Side-chain changes in a minibinder against a Nannocystis putative lipoic acid-binding regulatory protein

The surface covered by the starting binder lay mainly on the strands of the target, a putative lipoic acid-binding regulatory protein from Nannocystis, where leucines and phenylalanines sit beside positively charged side chains. All structures and binding outcomes described here were computed, not measured.

Target sequence: MSGSTHRPDETRRAPAREAILAAHNFPGEYTIKAFGPADDEFRVAAVDLAHGVVGPARLVVSERRTRSGDRLCLTLTLHAEQVEEVEEVYARLYSLPAVLLIF

Starting binder, 74 residues: NENEKPDVSEEDLFEMMHDALVDIGGVSEKDFNAAEPSIRKTVKKLLKLTRKELSEEFTGITKGAIPYKKALNQ

Structure prediction before any mutation:
Amino acid sequence: MSGSTHRPDETRRAPAREAILAAHNFPGEYTIKAFGPADDEFRVAAVDLAHGVVGPARLVVSERRTRSGDRLCLTLTLHAEQVEEVEEVYARLYSLPAVLLIF
Amino acid sequence: NENEKPDVSEEDLFEMMHDALVDIGGVSEKDFNAAEPSIRKTVKKLLKLTRKELSEEFTGITKGAIPYKKALNQ
């Protein structure tokens, strides 16, 4: 393995399915936090991606700027019917080039 | 790009560490506050990494601290 190889993709995409299922019942709530630039483009893109998976009736969005005002924390509470929806939201959020961290 | 330094301030990354450890990871506010000097040292080290390395290290830190429990709300 090269020195630039990172840990397995599941650590930055979604937690392992087994870990999600050990801690969560579906249908049920799952919370994802995404950090990125404090601008409307990032906010709208992230929310739209999550809506594409679970729909607006099953997504609660809250947002907070860091104290500096420079970064946005999006808290996405999914009312997911199954674990695959959680996994898909993680995958779509990681496709955003501006996203800094997702957890 | 992932090979560049993260464009984030020390204070903002410290806030992200708080969210990861306390809000999601189940670390008590009391324990977080007691560990603040150590956490700030860690944040300074994280800022020297590339964006890719930061994401990998941050996940390792938070994954070890996250308890198996229901969604944060509750």

Binder helix 1 laid M16, A20 and I24 on the hydrophobic patch formed by target F35, L100, L101 and F103, joined by F58 from helix 3. Around them, binder D7, E15, D19 and D23 formed salt bridges among target K33, R64, R67 and R71. Each variant was compared with the parent sequence, meaning the best design up to that point.

The variant with P6W, D12Y and S55F had far lower predicted affinity than the starting binder. In helix 1, binder D12 had hydrogen-bonded to target T66 and S68, while P6 in the opening loop and S55 in helix 3 only grazed the target. The variant could not be placed reliably, so its contacts offered no explanation and no single change could be blamed. All three were dropped.

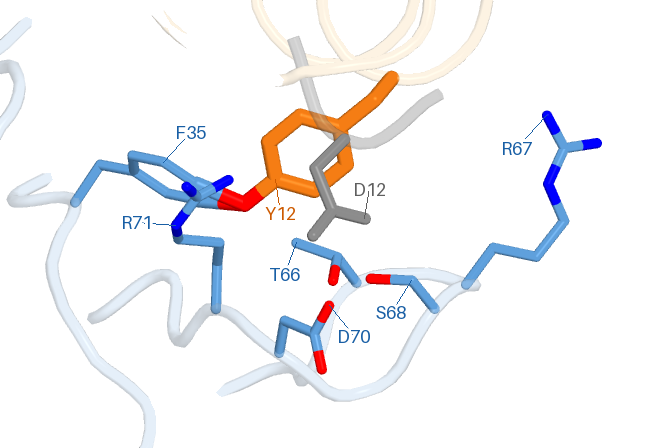
D12Y near target T66, S68, D70 and R71, with the old side chain gray, the new one orange and target residues blue. Here and below, any dashes link polar atoms that lie close in one sampled model; the text counts only contacts that most of the models share.

Predicted affinity after I66L was about the same. This helix 3 position had made no steady contact, and leucine only brushed target A23. A salt bridge appeared between binder E2 and target R12 without evident benefit, and the parent sequence stayed.

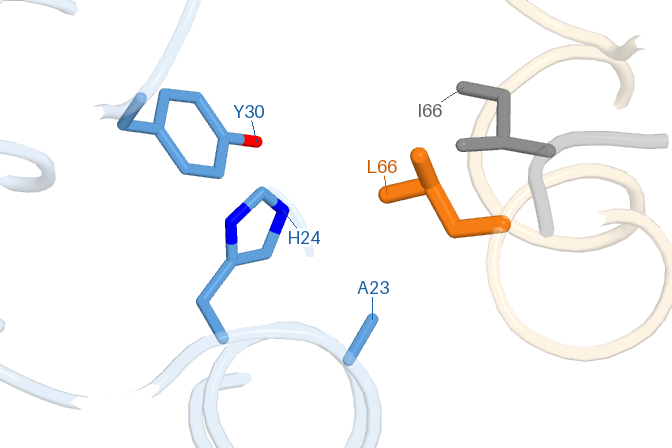
I66L with target A23, H24 and Y30, the old binder overlaid on the new pose.

Together, L47K and T59V were computed to be neutral for binding. Binder position 47, in helix 2, had no lasting target contact with either side chain. In helix 3, V59 gained contact with target P15 and F103, while binder E15 lost its salt bridge to target R67. Neither change was kept.

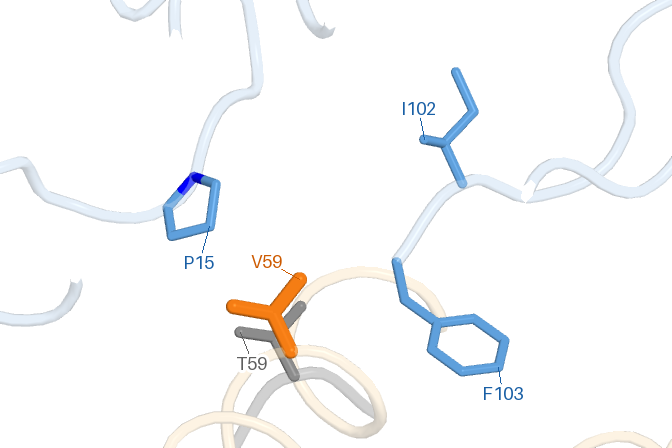
T59V with target P15, I102 and F103, the old binder overlaid on the new pose.

As a result of E2L, S55Q and I66L, modelled affinity increased. Where serine had scarcely reached the target, binder Q55 lay against target Y94 and L101 and hydrogen-bonded to Y94 and the backbone of I102. Binder L2, in the opening loop, only skimmed target R13, and L66 made no steady contact. The longer reach of glutamine was a plausible cause, although this variant did not isolate it. All three changes entered the parent sequence.

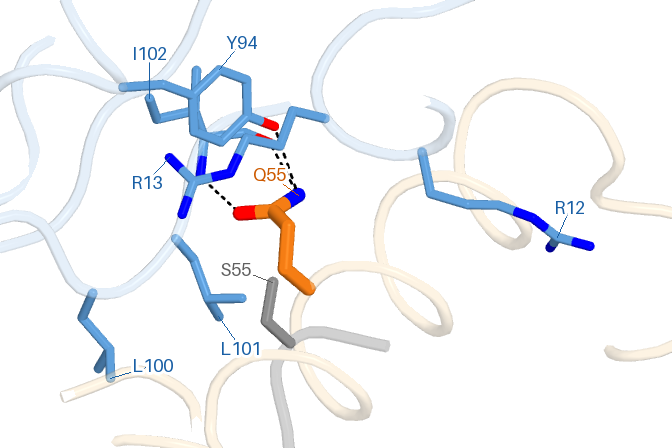
S55Q with target Y94, L101 and I102.

The R51I variant was predicted to bind about as well as its parent. In helix 3, binder R51 had hydrogen-bonded to the backbone of target V99, whereas isoleucine rested against target L100. Binder Q55 also exchanged its earlier hydrogen bonds for one to the L100 backbone. Gains and losses may have cancelled, and arginine was retained.

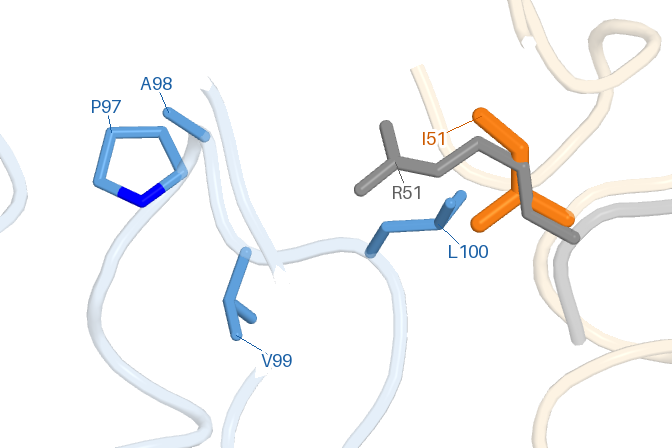
R51I with target P97, V99 and L100.

Computed affinity after P67Y was greatly improved. Proline had made no steady contact from helix 3, but tyrosine lay against A19 and A22 on a target helix, whose small side chains leave room for a ring. Removing a proline may also have steadied the binder helix. The pose shifted, bringing binder V8 onto target F35 and M16 onto target C73, and restoring the salt bridge from binder D7 to target R71. P67Y was carried forward.

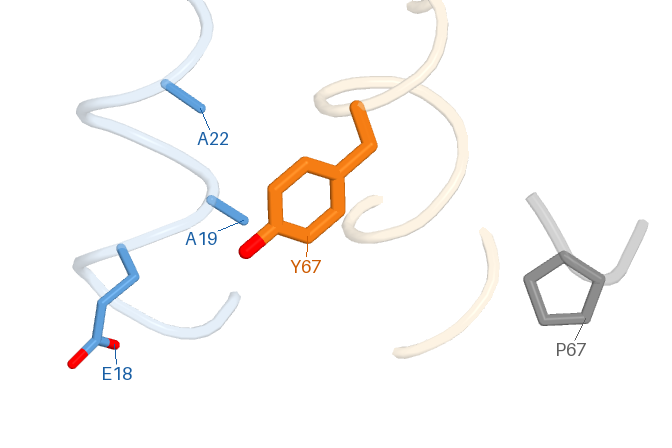
P67Y with target E18, A19 and A22, the old binder overlaid on the new pose.

The combination of L13Q, Q55F and K70M was predicted to be strongly destabilizing for binding. Binder F55 spread over target Y94 and V99 through L101 but lost the hydrogen bond to the I102 backbone. Binder position 13 stayed marginal to the interface, though a polar residue there might have disturbed the packing of helix 1, and M70 in helix 3 touched target A23 as well as A22. The salt bridge from binder D7 was also lost. The cause could not be assigned to one change, and none was kept.

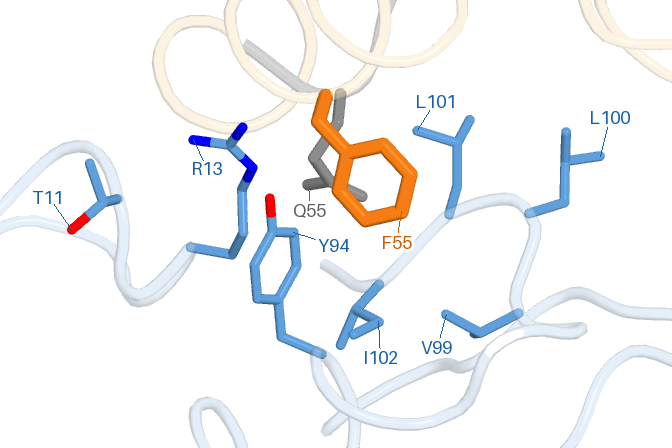
Q55F with target Y94, V99, L100, L101 and I102.

With D19I and K70V, expected affinity roughly held. In helix 1, binder D19 gave up salt bridges to target K33 and R64, and isoleucine instead pressed against those residues and F35. Binder V70 no longer reached target A22. The pose shifted, and new packing may have made up for the lost charge pairs. The parent sequence stood.

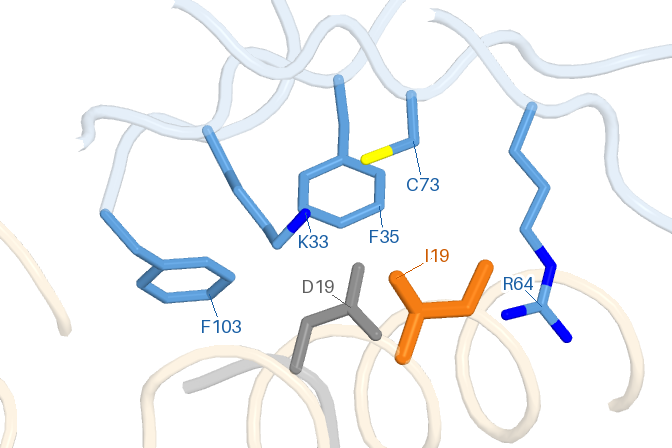
D19I with target K33, F35 and R64.

The I24L variant had lower predicted affinity than the parent sequence. Leucine kept this helix 1 position against target T31 and K33 and added F103, but other contacts gave way: binder D23 no longer packed against K33, Q55 against I102, or T62 against F103. The differently branched side chain perhaps unsettled the surrounding fit, and isoleucine stayed.

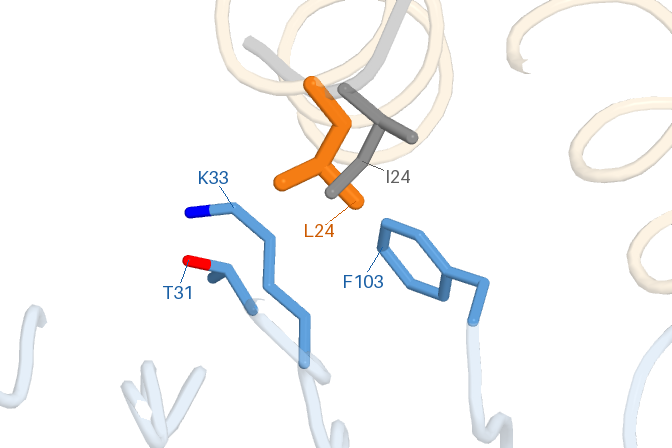
I24L with target T31, K33 and F103.

Modelled affinity after D12Y, A20L and E56L was essentially unchanged. Binder Y12 lost aspartate's hydrogen bond to target T66, but it lay across T66, S68, R71 and L100 and removed a negative charge near target D70. Binder L20 still met target F103, and L56 in helix 3 still met target T11. Tyrosine at position 12 was thus tolerated in this setting, but the set was not adopted.

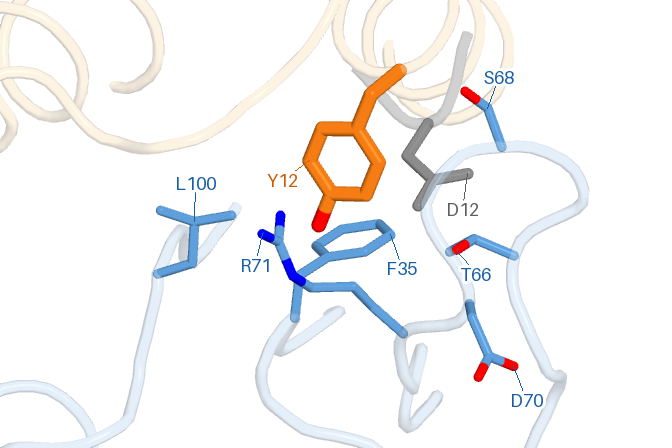
D12Y with target T66, S68, R71 and L100.

On its own, Q55S was computed to be destabilizing for binding. Binder Q55 had leaned on target Y94 and I102 and hydrogen-bonded to the I102 backbone, while the shorter serine made only glancing contact with target R12, Y94 and L101. This supported a contribution from glutamine's reach, and the parent sequence was left as it was.

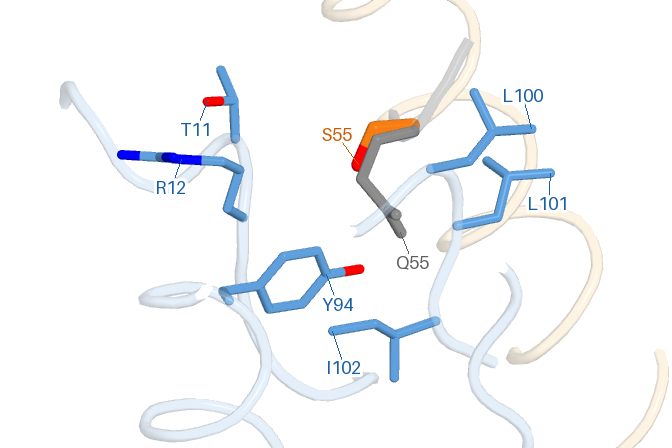
Q55S with target R12, Y94, L101 and I102.

As a result of Q55S and K63E together, predicted affinity increased. In helix 3, binder K63 had hardly touched target P15 and A19. Glutamate settled against both, formed a salt bridge with target R13 and hydrogen-bonded to the backbone of target A16. Binder S55 now met target R12 and hydrogen-bonded to Y94. Since Q55S alone had been unfavorable in the same parent, the gain pointed to K63E, probably because an acid suits this arginine-rich target loop. Both changes were carried forward.

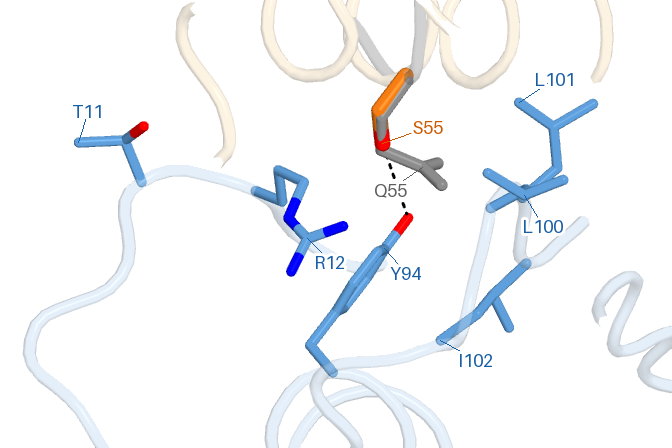
Q55S with target T11, R12, Y94 and I102.

The variant with V8W and E63W was predicted to bind far more weakly than its parent. Binder W63 stayed against target P15 and A19 but lost the salt bridge and backbone hydrogen bond. In the opening loop, W8 reached beyond target F35 to R71, L100 and L101, while the pose shifted and binder D7 lost its salt bridge. Lost polar contacts, added bulk or both could have been responsible. Neither change was kept.

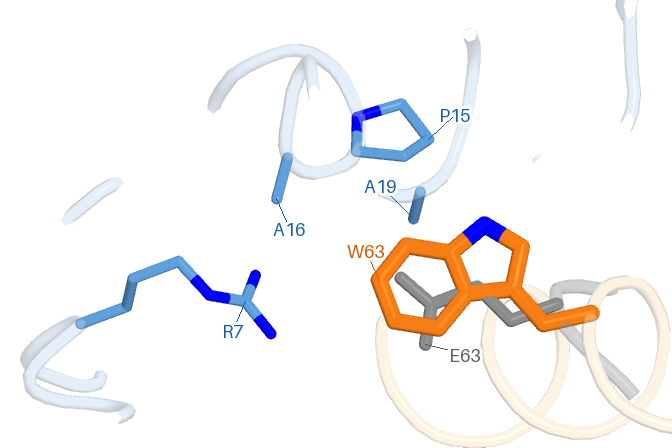
E63W with target P15, A16 and A19, the old binder overlaid on the new pose.

Expected affinity after D19A, S55M and K69M was reduced. Each change removed polar contacts: binder position 19 lost its salt bridges to target K33 and R64, position 55 its hydrogen bond to target Y94, and position 69 in helix 3 its hydrogen bond to target H24. The nonpolar contacts that resulted apparently did not compensate, though the share of each change was unknown. The set was discarded.

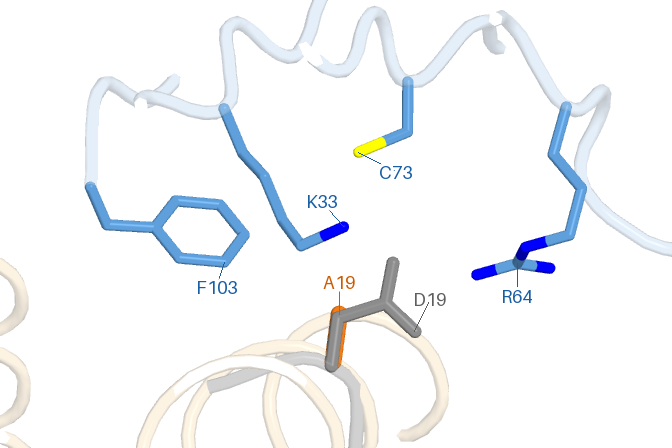
D19A with target K33, R64 and F103.

L13F, I24L and L54M were jointly modelled as destabilizing for binding. All three gained packing, binder F13 against target L101, L24 against target F103, and M54 in helix 3 against target L100. However, binder V8 left target F35, M16 left target C73, and the D7 salt bridge broke. I24L had been unfavorable alone and may have contributed again. The parent sequence was retained.

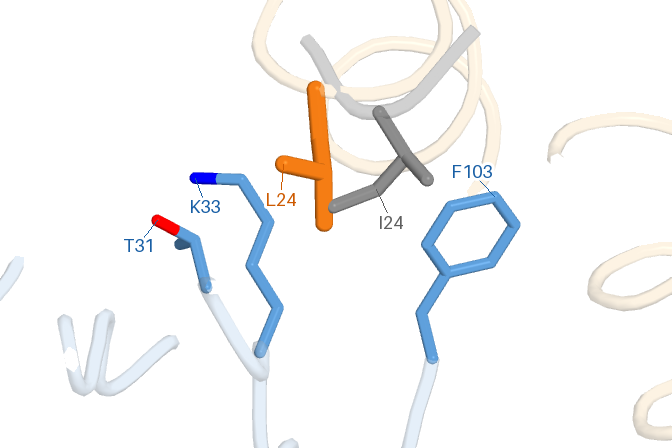
I24L with target T31, K33 and F103.

With D23V and R51K, computed affinity roughly held. In helix 1, V23 still lay against target K33, without the salt bridge. Binder K51 lost arginine's hydrogen bonds to the backbone of target P97 and V99, but also its closeness to the like-charged target R12. These contacts may have mattered little or offset one another, and the changes were not adopted.

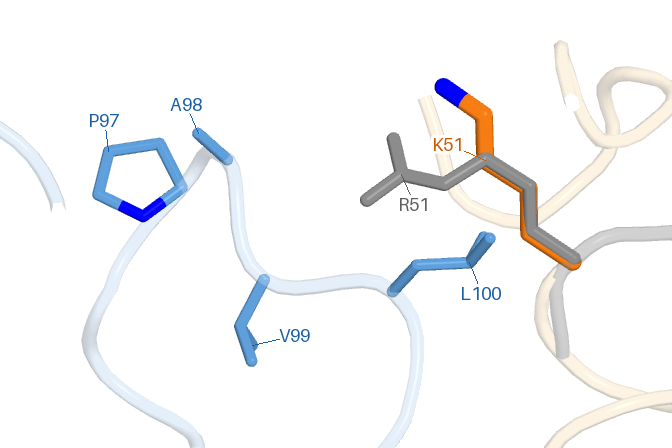
R51K with target P97, V99 and L100.

The L54Y variant had far lower predicted affinity than the parent sequence. Tyrosine met target L101 as leucine had, but binder M16 lost contact with target C73 and F103, and binder V8 with target F35. The larger, more polar ring probably fitted poorly and disturbed the seating of helix 1. Leucine was kept.

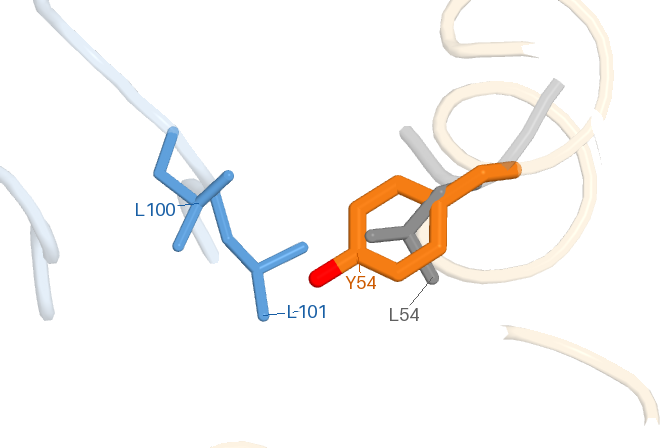
L54Y with target L100 and L101.

The best design overall was the variant made by Q55S and K63E. It differed from the start by E2L, K63E, I66L and P67Y, with position 55 back at serine. Its predicted binding was far better than that of the starting binder, and its interface was modelled with confidence.

Final binder: NLNEKPDVSEEDLFEMMHDALVDIGGVSEKDFNAAEPSIRKTVKKLLKLTRKELSEEFTGITEGALYYKKALNQ

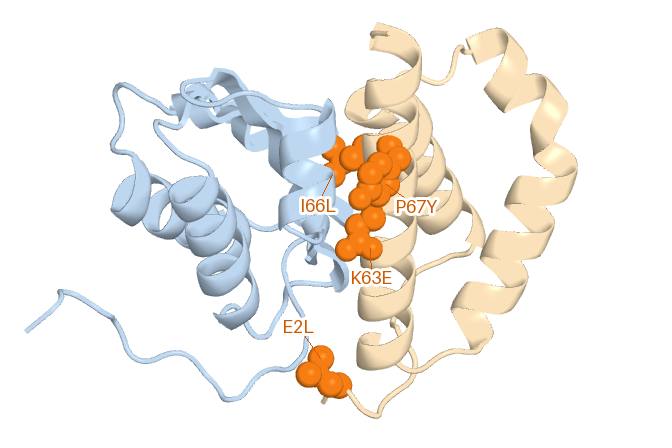
The whole final complex, with the target pale blue, the binder pale orange and the side chains that differ from the start as orange spheres.

The predictions favored a binder that covered the target's hydrophobic strands with V8, M16, A20, I24, L54 and F58, and met the neighboring lysine and arginines with acidic D7, E15, D19 and D23. The charges at binder positions 19 and 23 could each be lost in some combinations without predicted cost. The clearest gains came along binder helix 3, from tyrosine at 67 against target A19 and A22 and glutamate at 63 facing target R13. At binder position 55, glutamine did better than serine in the direct comparison, although serine served alongside E63.

The predictions went against leucine at binder position 24 and tyrosine at 54, each tested alone. Tryptophan at 6, 8 or 63 and phenylalanine or methionine at 55 appeared only in unfavorable combinations, so the case against them was less certain. Added hydrophobic contact on the strands was often no help, and the favored designs kept that core intact while engaging the target's arginine-rich loop and the helix that follows it.